# Mutating an antibody Fv against a DUF465 protein

The target is a DUF465 domain-containing protein from Pseudomonadota.

Target sequence: MVESDDEITQALLASSEDFKRLYQKHRGLKDHVHQANTGALPLDDISLENLKKQKLLLKDRMATMIKTYRDRKLAIRG

Starting Fv, numbered sequentially along each chain: VH: QVQLQQSGAELMKPGASVKISCKSTGYTFTSYWMEWIKQRPGHGLEWIGEIDPGDGNTNYNEKFKGKATFTADTSSNTAYMQLSSLTFEDSAVYYCARGPGRYIGDLLAYWGQGTSVTVSS VL: DIVMTQSPSSLSASLGGRVTITCKASQDILGLLGWYQHRPGKGPRLLIHYTSILHPGIPSRFSGGGSGRDYSFNISNLEPEDIATYYCLQFLLRPTFGGGTKLEIK

Predicted starting complex, target first:
Amino acid sequence: MVESDDEITQALLASSEDFKRLYQKHRGLKDHVHQANTGALPLDDISLENLKKQKLLLKDRMATMIKTYRDRKLAIRG
Amino acid sequence: QVQLQQSGAELMKPGASVKISCKSTGYTFTSYWMEWIKQRPGHGLEWIGEIDPGDGNTNYNEKFKGKATFTADTSSNTAYMQLSSLTFEDSAVYYCARGPGRYIGDLLAYWGQGTSVTVSS
Amino acid sequence: DIVMTQSPSSLSASLGGRVTITCKASQDILGLLGWYQHRPGKGPRLLIHYTSILHPGIPSRFSGGGSGRDYSFNISNLEPEDIATYYCLQFLLRPTFGGGTKLEIK
């Protein structure tokens, strides 16, 4: 293993349509939660908590993809 | 005030090509992907693919590769979908819809009115 | 691609009544699901996004819920304008729609 998580992220953004979509969704939810917290986009507490949970689940899914990429490289597969 | 105005209905013969337009107003055209959706009579909705008008990048549903081609003209805020080698199965209503953006808008909240394409001999 | 299995394919219900439509995803979609109303001759209309959040301007008699792979959509106090076909859409990955539910008012 030689690559950092940041390097793997850039590799996945360039090569994986799925990862790119997840990355874009996470950015969108992060901003949506920010706008709700500042009052620019009013949401009830339950809806806001749901968005925060979805954002966290997306981050976890991307972390799993990064780990899978790293594990594949360690197995020296093509 | 976001509006997507599509071109009118098309009557086409098998083997021909057709180009459908989708003119955007009320938002920054290059900040959002444009999505294309097909609805055959009596069938549901099917995602064809998308284009980023800002850099011209496209993603196609594998089923529609070679059938659909997307372009965008930033000077007129208009996205286009060309359908080639038309067959009877291409008879459908085709929609454009505003897709993911830089921050928000990853849902298809704004749709065009639809363009009917009829392929008959 | 993520397959969305929507049920039922058609419904018939009385004015003022209540209907429930479900969608099941082939994998966990993390709540990234929307519900749309489609009337012939018009573009689809977004009703609910992120599973349960009403789109601005949509009446509260529309509601949604669920998590993981299993999602539901409800219309209460049915009105004549609700005659339409309804679709779920997952937007976690490449967008895919449920097969649709045609609602008729008897």

Nothing here has been tested at the bench, so every structure and every effect on binding is a model's prediction.

## Candidate 1: VH R102F and VL D28P/G31N/R94K

VH Arg102 grazes target Arg27, VL Asp28 and Gly31 make backbone hydrogen bonds with target Arg61 and Gln54, and VL Arg94 forms a salt bridge with target Glu17. With all four mutated, predicted affinity falls sharply.

No reliable pose emerges, so no single mutation can be blamed. The starting Fv remains the working design.

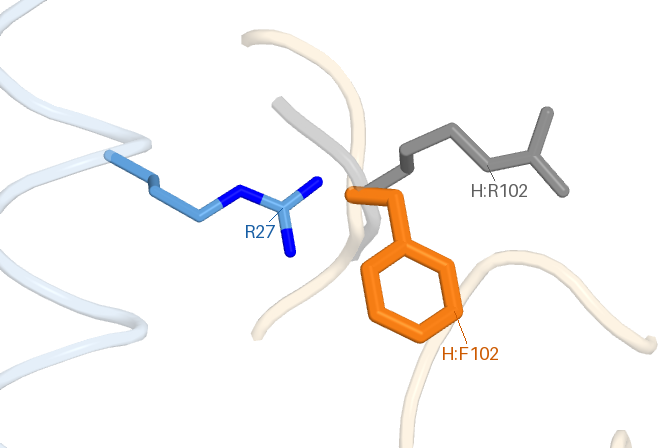
VH R102F near target Arg27, with the old side chain in gray, the new one in orange and target residues in blue. Here and below, any dashes link polar atoms that lie close in one sampled model; the text counts only contacts that most of the models share.

## Candidate 2: VL L92R

VL Leu92, in CDR-L3, rests against target Leu22. The model says L92R weakens the interface, and the mutation is dropped.

The complex cannot be placed with confidence. Arginine probably suits a hydrophobic neighbor poorly, especially with the target's positive Arg61 nearby.

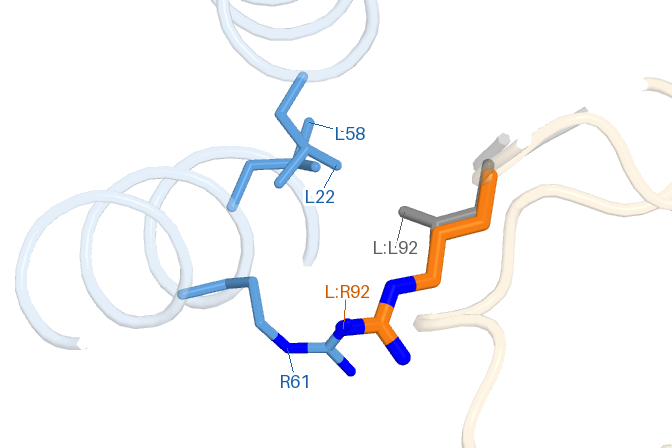
VL L92R among target Leu22, Leu58 and Arg61.

## Candidate 3: VH P100L

VH Pro100, in CDR-H3, has no lasting contact with the target. The P100L variant is predicted to bind more tightly and becomes the working design.

Leucine makes no steady contact either, but the rest of the loop engages. VH Tyr103 meets target Gly28, VH Ile104 meets target Gln24, and the VH Gly105 backbone hydrogen-bonds to target Lys25, although VL Arg94 loses its salt bridge. Removing proline's rigid ring may let the loop settle against the helix.

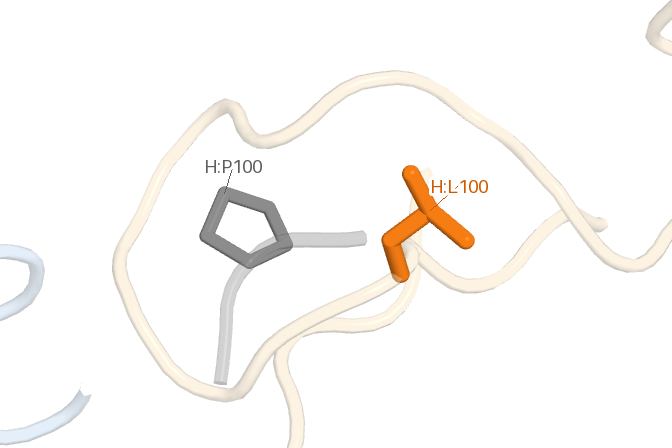
VH P100L, with no target residue close enough to draw.

## Candidate 4: VH E50G

VH Glu50, in CDR-H2, forms a salt bridge with target Arg21. If E50G goes ahead, the working design is about matched in predicted binding, so glutamate stays.

The bridge disappears, as does the contact between VH Ile104 and target Gln24. However, VH Asn59 gains hydrogen bonds to target Glu17 and Arg21, which may compensate.

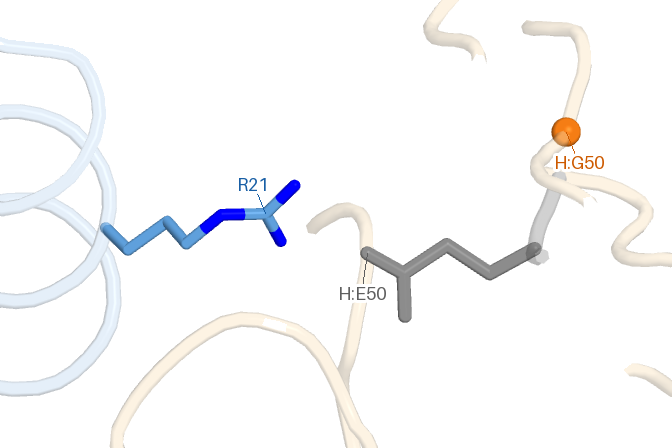
VH E50G beside target Arg21.

## Candidate 5: VL D28Y/L32G/Y50R/P95G

VL Asp28 bonds to target Arg61 through the backbone, and VL Pro95 brushes target Arg21. VL Leu32 lies against target Lys25 and Gln54, and VL Tyr50 against target Leu51 and Gln54. For this variant, computed binding strength shrinks greatly, and the set is discarded.

There is no dependable pose to inspect. Lost packing and the added flexibility of two glycines are plausible causes, but they cannot be separated.

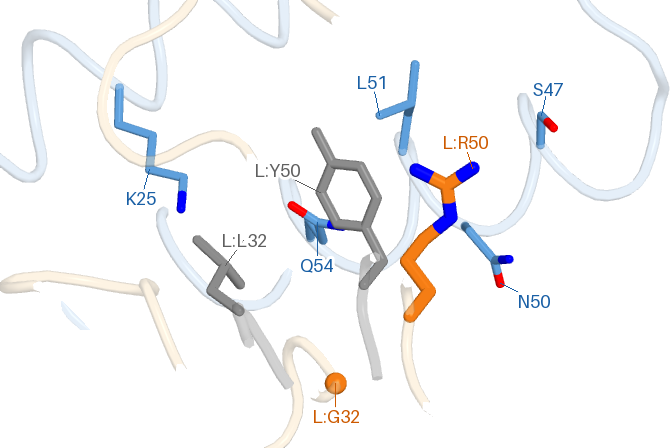
VL Y50R and L32G with target Lys25, Leu51 and Gln54.

## Candidate 6: VL L30I

VL Leu30, in CDR-L1, sits against target Leu57 and Arg61. With L30I, predicted affinity holds steady, and the working design keeps leucine.

Isoleucine touches target Leu57 and Leu58. A hydrophobic side chain of the same size appears to cover this patch about equally well.

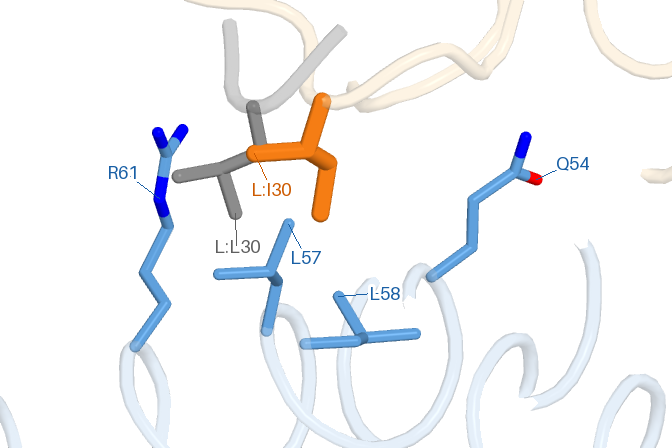
VL L30I beside target Leu57, Leu58 and Arg61.

## Candidate 7: VL I53Y

VL Ile53, in CDR-L2, contacts target Asn50. According to the model, I53Y leaves the interface about as strong as before, and it is not adopted.

Tyrosine keeps that contact and adds a hydrogen bond to Asn50, while VL Leu30 loses touch with target Arg61. The gain and loss may cancel.

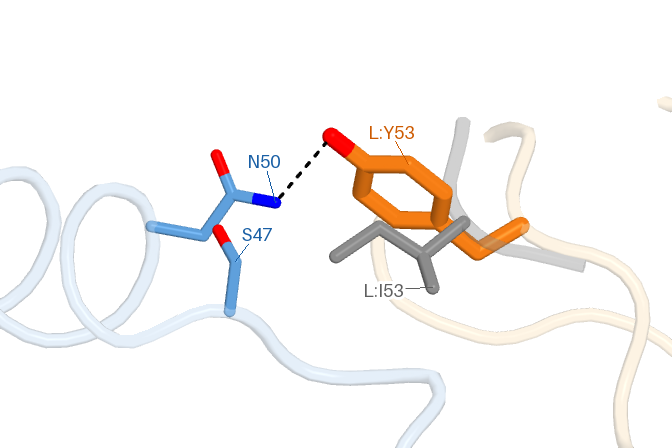
VL I53Y near target Ser47 and Asn50.

## Candidate 8: VH E50Y/G105Y and VL L30I/P95K

VH Glu50 pairs with target Arg21, which VL Pro95 also skims. VH Gly105 makes a backbone bond to target Lys25, and VL Leu30 leans on target Leu57 and Arg61. The combined variant is predicted to be a far looser binder and is set aside.

The model finds no convincing pose. L30I was tolerated alone, so suspicion falls on the other mutations or their combination.

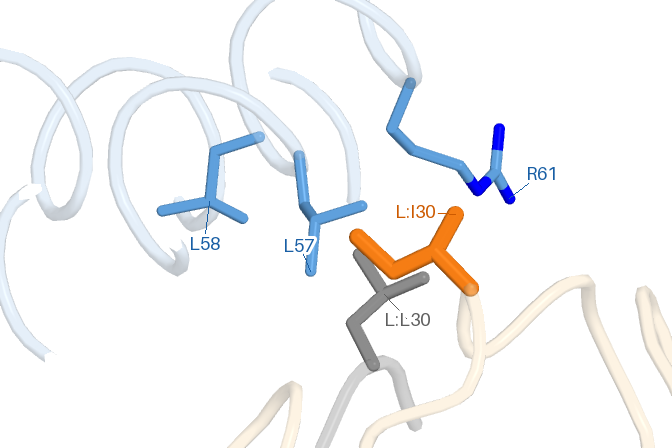
VL L30I with target Leu57, Leu58 and Arg61.

## Candidate 9: VH E50R

E50R reverses the charge of VH Glu50, the salt-bridge partner of target Arg21. The working design remains the better predicted binder.

Arginine finds no stable contact. Since glycine was tolerated here, losing the bridge is unlikely to be the whole explanation. A bulky positive group facing Arg21 is the likelier problem.

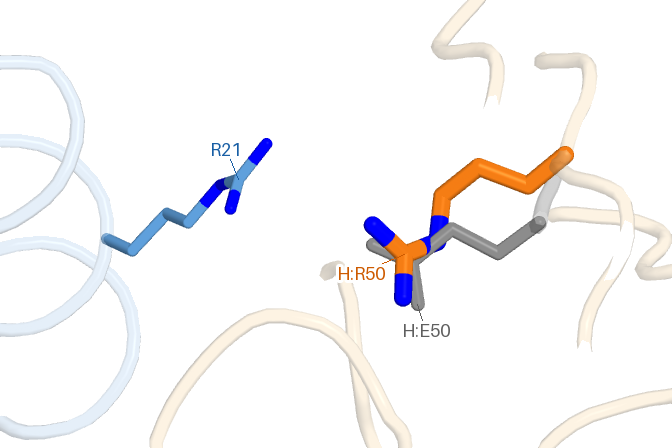
VH E50R beside target Arg21.

## Candidate 10: VH Y103W

VH Tyr103, in CDR-H3, lies over target Lys25, Gly28 and Leu29. For the Y103W variant, predicted binding strength grows, making it the new working design.

Tryptophan covers target Gln24, Arg27 and Gly28. Glycine leaves an open spot on a helix, which a broader ring may fill better. VL Arg94 also regains its salt bridge with target Glu17, though it now sits near the like charge of target Arg21.

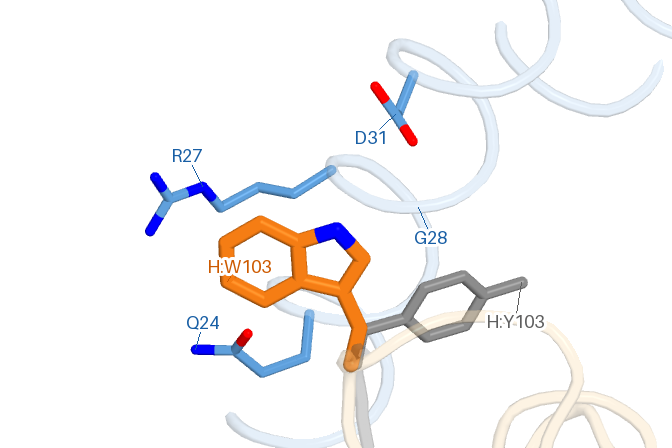
VH Y103W with target Gln24, Arg27, Gly28 and Asp31.

## Candidate 11: VH N57D/I104L/L108P and VL L32N

VH Asn57 and Leu108 have no persistent target contacts. VH Ile104 touches target Arg21 and Gln24, and VL Leu32 touches target Lys25 and Gln54. With these mutations, predicted affinity rises, and all four enter the working design.

VL Asn32 hydrogen-bonds to Lys25 and Gln54, VH Leu104 keeps only Gln24, and VH Asp57 and Pro108 make no steady contact. Nearby, VL Leu30 gains a backbone bond to Gln54 and releases target Leu58. VH Trp103 trades target Gln24 for Leu51, and VL Tyr50 trades target Leu29 for Asn50. An amide between polar partners makes chemical sense, but no mutation can be credited alone.

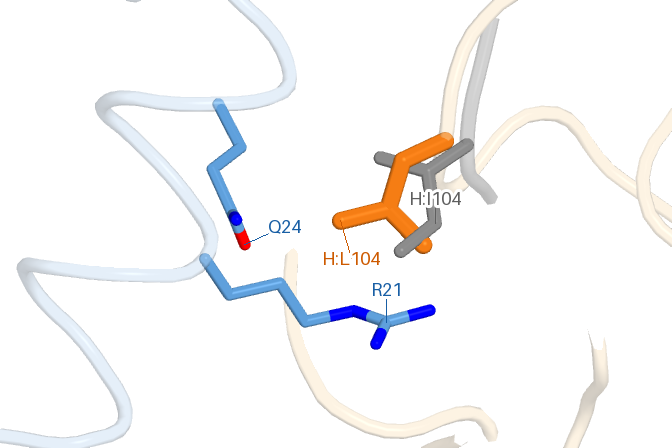
VH I104L near target Arg21 and Gln24.

## Candidate 12: VL L92Q

VL Leu92 now both touches target Leu22 and makes a backbone hydrogen bond to target Lys25. The model says L92Q greatly weakens the interface, so leucine stays.

Glutamine retains the backbone bond but leaves Leu22 for target Arg61. The pose shifts, and VL Asn32 loses its bond to Lys25. The hydrophobic contact may help hold the light chain in position.

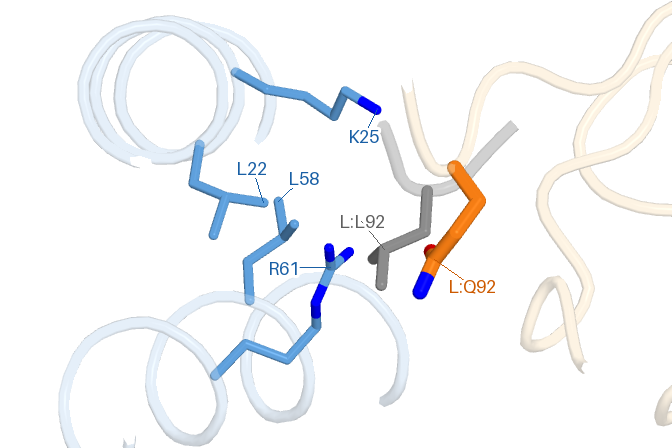
VL L92Q among target Leu22, Lys25, Leu58 and Arg61.

## Candidate 13: VL L30Y

VL Leu30 nestles against target Leu57 and Arg61, with a backbone bond to target Gln54. The L30Y variant is expected to bind much more loosely and is not kept.

Tyrosine preserves the packing, but the Gln54 bond goes, along with the backbone bond between VL Asp28 and Arg61. The larger ring may push CDR-L1 out of place.

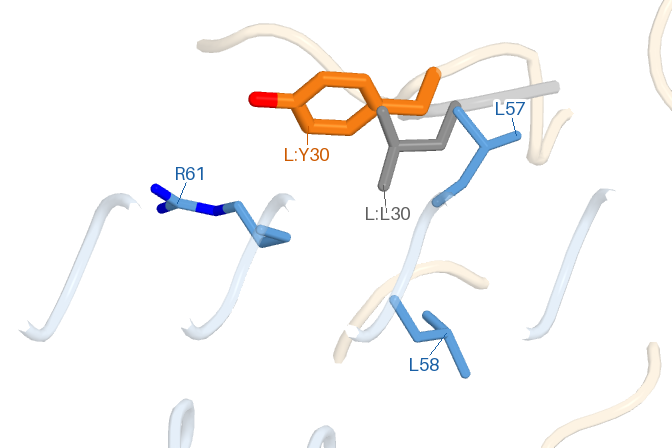
VL L30Y beside target Leu57, Leu58 and Arg61.

## Candidate 14: VL L92I

L92I swaps VL Leu92, which contacts target Leu22 and Lys25, for its isomer. The working design is by far the better predicted binder and is retained.

Isoleucine reaches target Leu22 and Leu58, yet the backbone bond to Lys25 is lost, as is the one between VL Leu30 and target Gln54. Branching next to the backbone may distort the fit, suggesting that shape matters here as well as hydrophobicity.

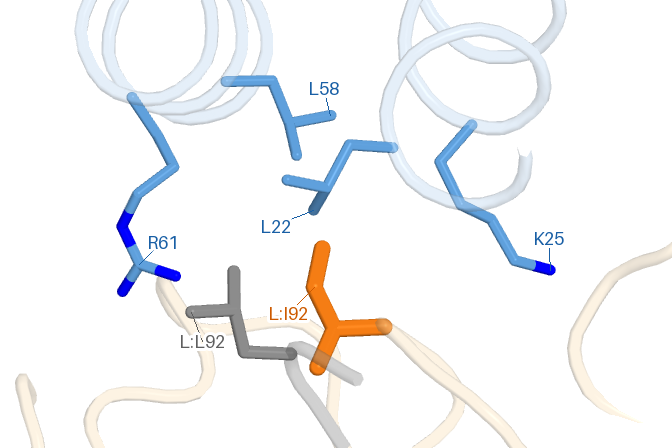
VL L92I among target Leu22, Lys25, Leu58 and Arg61.

## Candidate 15: VL L30D

L30D puts a negative charge in place of VL Leu30, which contacts target Gln54, Leu57 and Arg61. Computed binding strength shrinks, and the working design is unchanged.

Aspartate forms a salt bridge with Arg61, and VL Leu92 also comes to touch that arginine. These gains apparently fail to repay the lost Leu57 packing and Gln54 backbone bond.

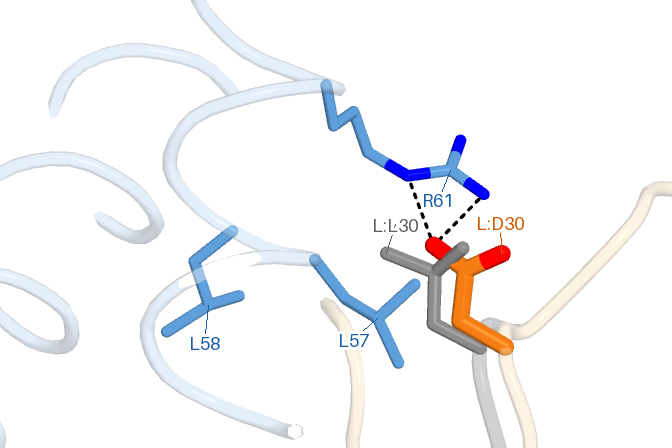
VL L30D beside target Leu57, Leu58 and Arg61.

## What this target wants

The best design is candidate 11, carrying VH N57D/P100L/Y103W/I104L/L108P and VL L32N. It is predicted to bind far better than the starting Fv, with a confidently modelled interface.

Final sequence: VH: QVQLQQSGAELMKPGASVKISCKSTGYTFTSYWMEWIKQRPGHGLEWIGEIDPGDGDTNYNEKFKGKATFTADTSSNTAYMQLSSLTFEDSAVYYCARGLGRWLGDLPAYWGQGTSVTVSS VL: DIVMTQSPSSLSASLGGRVTITCKASQDILGNLGWYQHRPGKGPRLLIHYTSILHPGIPSRFSGGGSGRDYSFNISNLEPEDIATYYCLQFLLRPTFGGGTKLEIK

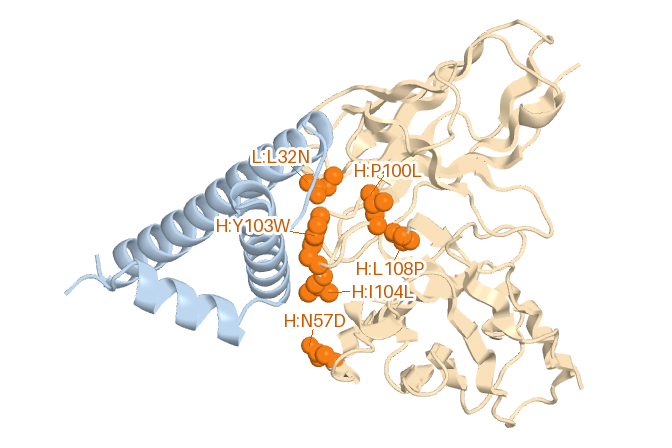
The final complex, with the target in pale blue, the binder in pale orange and mutated side chains as orange spheres.

In the heavy chain, the predictions favor tryptophan at VH 103, which finally lies across target Gly28, Leu29, His32 and Leu51. They also prefer leucine to proline at VH 100, apparently for its effect on the loop. The salt bridge between VH Glu50 and target Arg21 looks replaceable, but arginine at VH 50 is disfavored.

In the light chain, they favor leucine at VL 92 against target Leu22, and a medium-sized hydrophobic side chain at VL 30 against target Leu57. VL Leu93 adds packing against target Asp18 and Leu22, and VL Arg94 ends up paired with Asp18. Target Lys25, Gln54 and Arg61 anchor hydrogen bonds involving the backbone at VL 28, 30, 91 and 92 and the polar VL Asn32, whose individual contribution is untested.

The predictions argue against arginine, glutamine or even isoleucine at VL 92, and against tyrosine or aspartate at VL 30. On this surface, they favor preserving snug packing and backbone hydrogen bonds over trading them for extra bulk or a new salt bridge.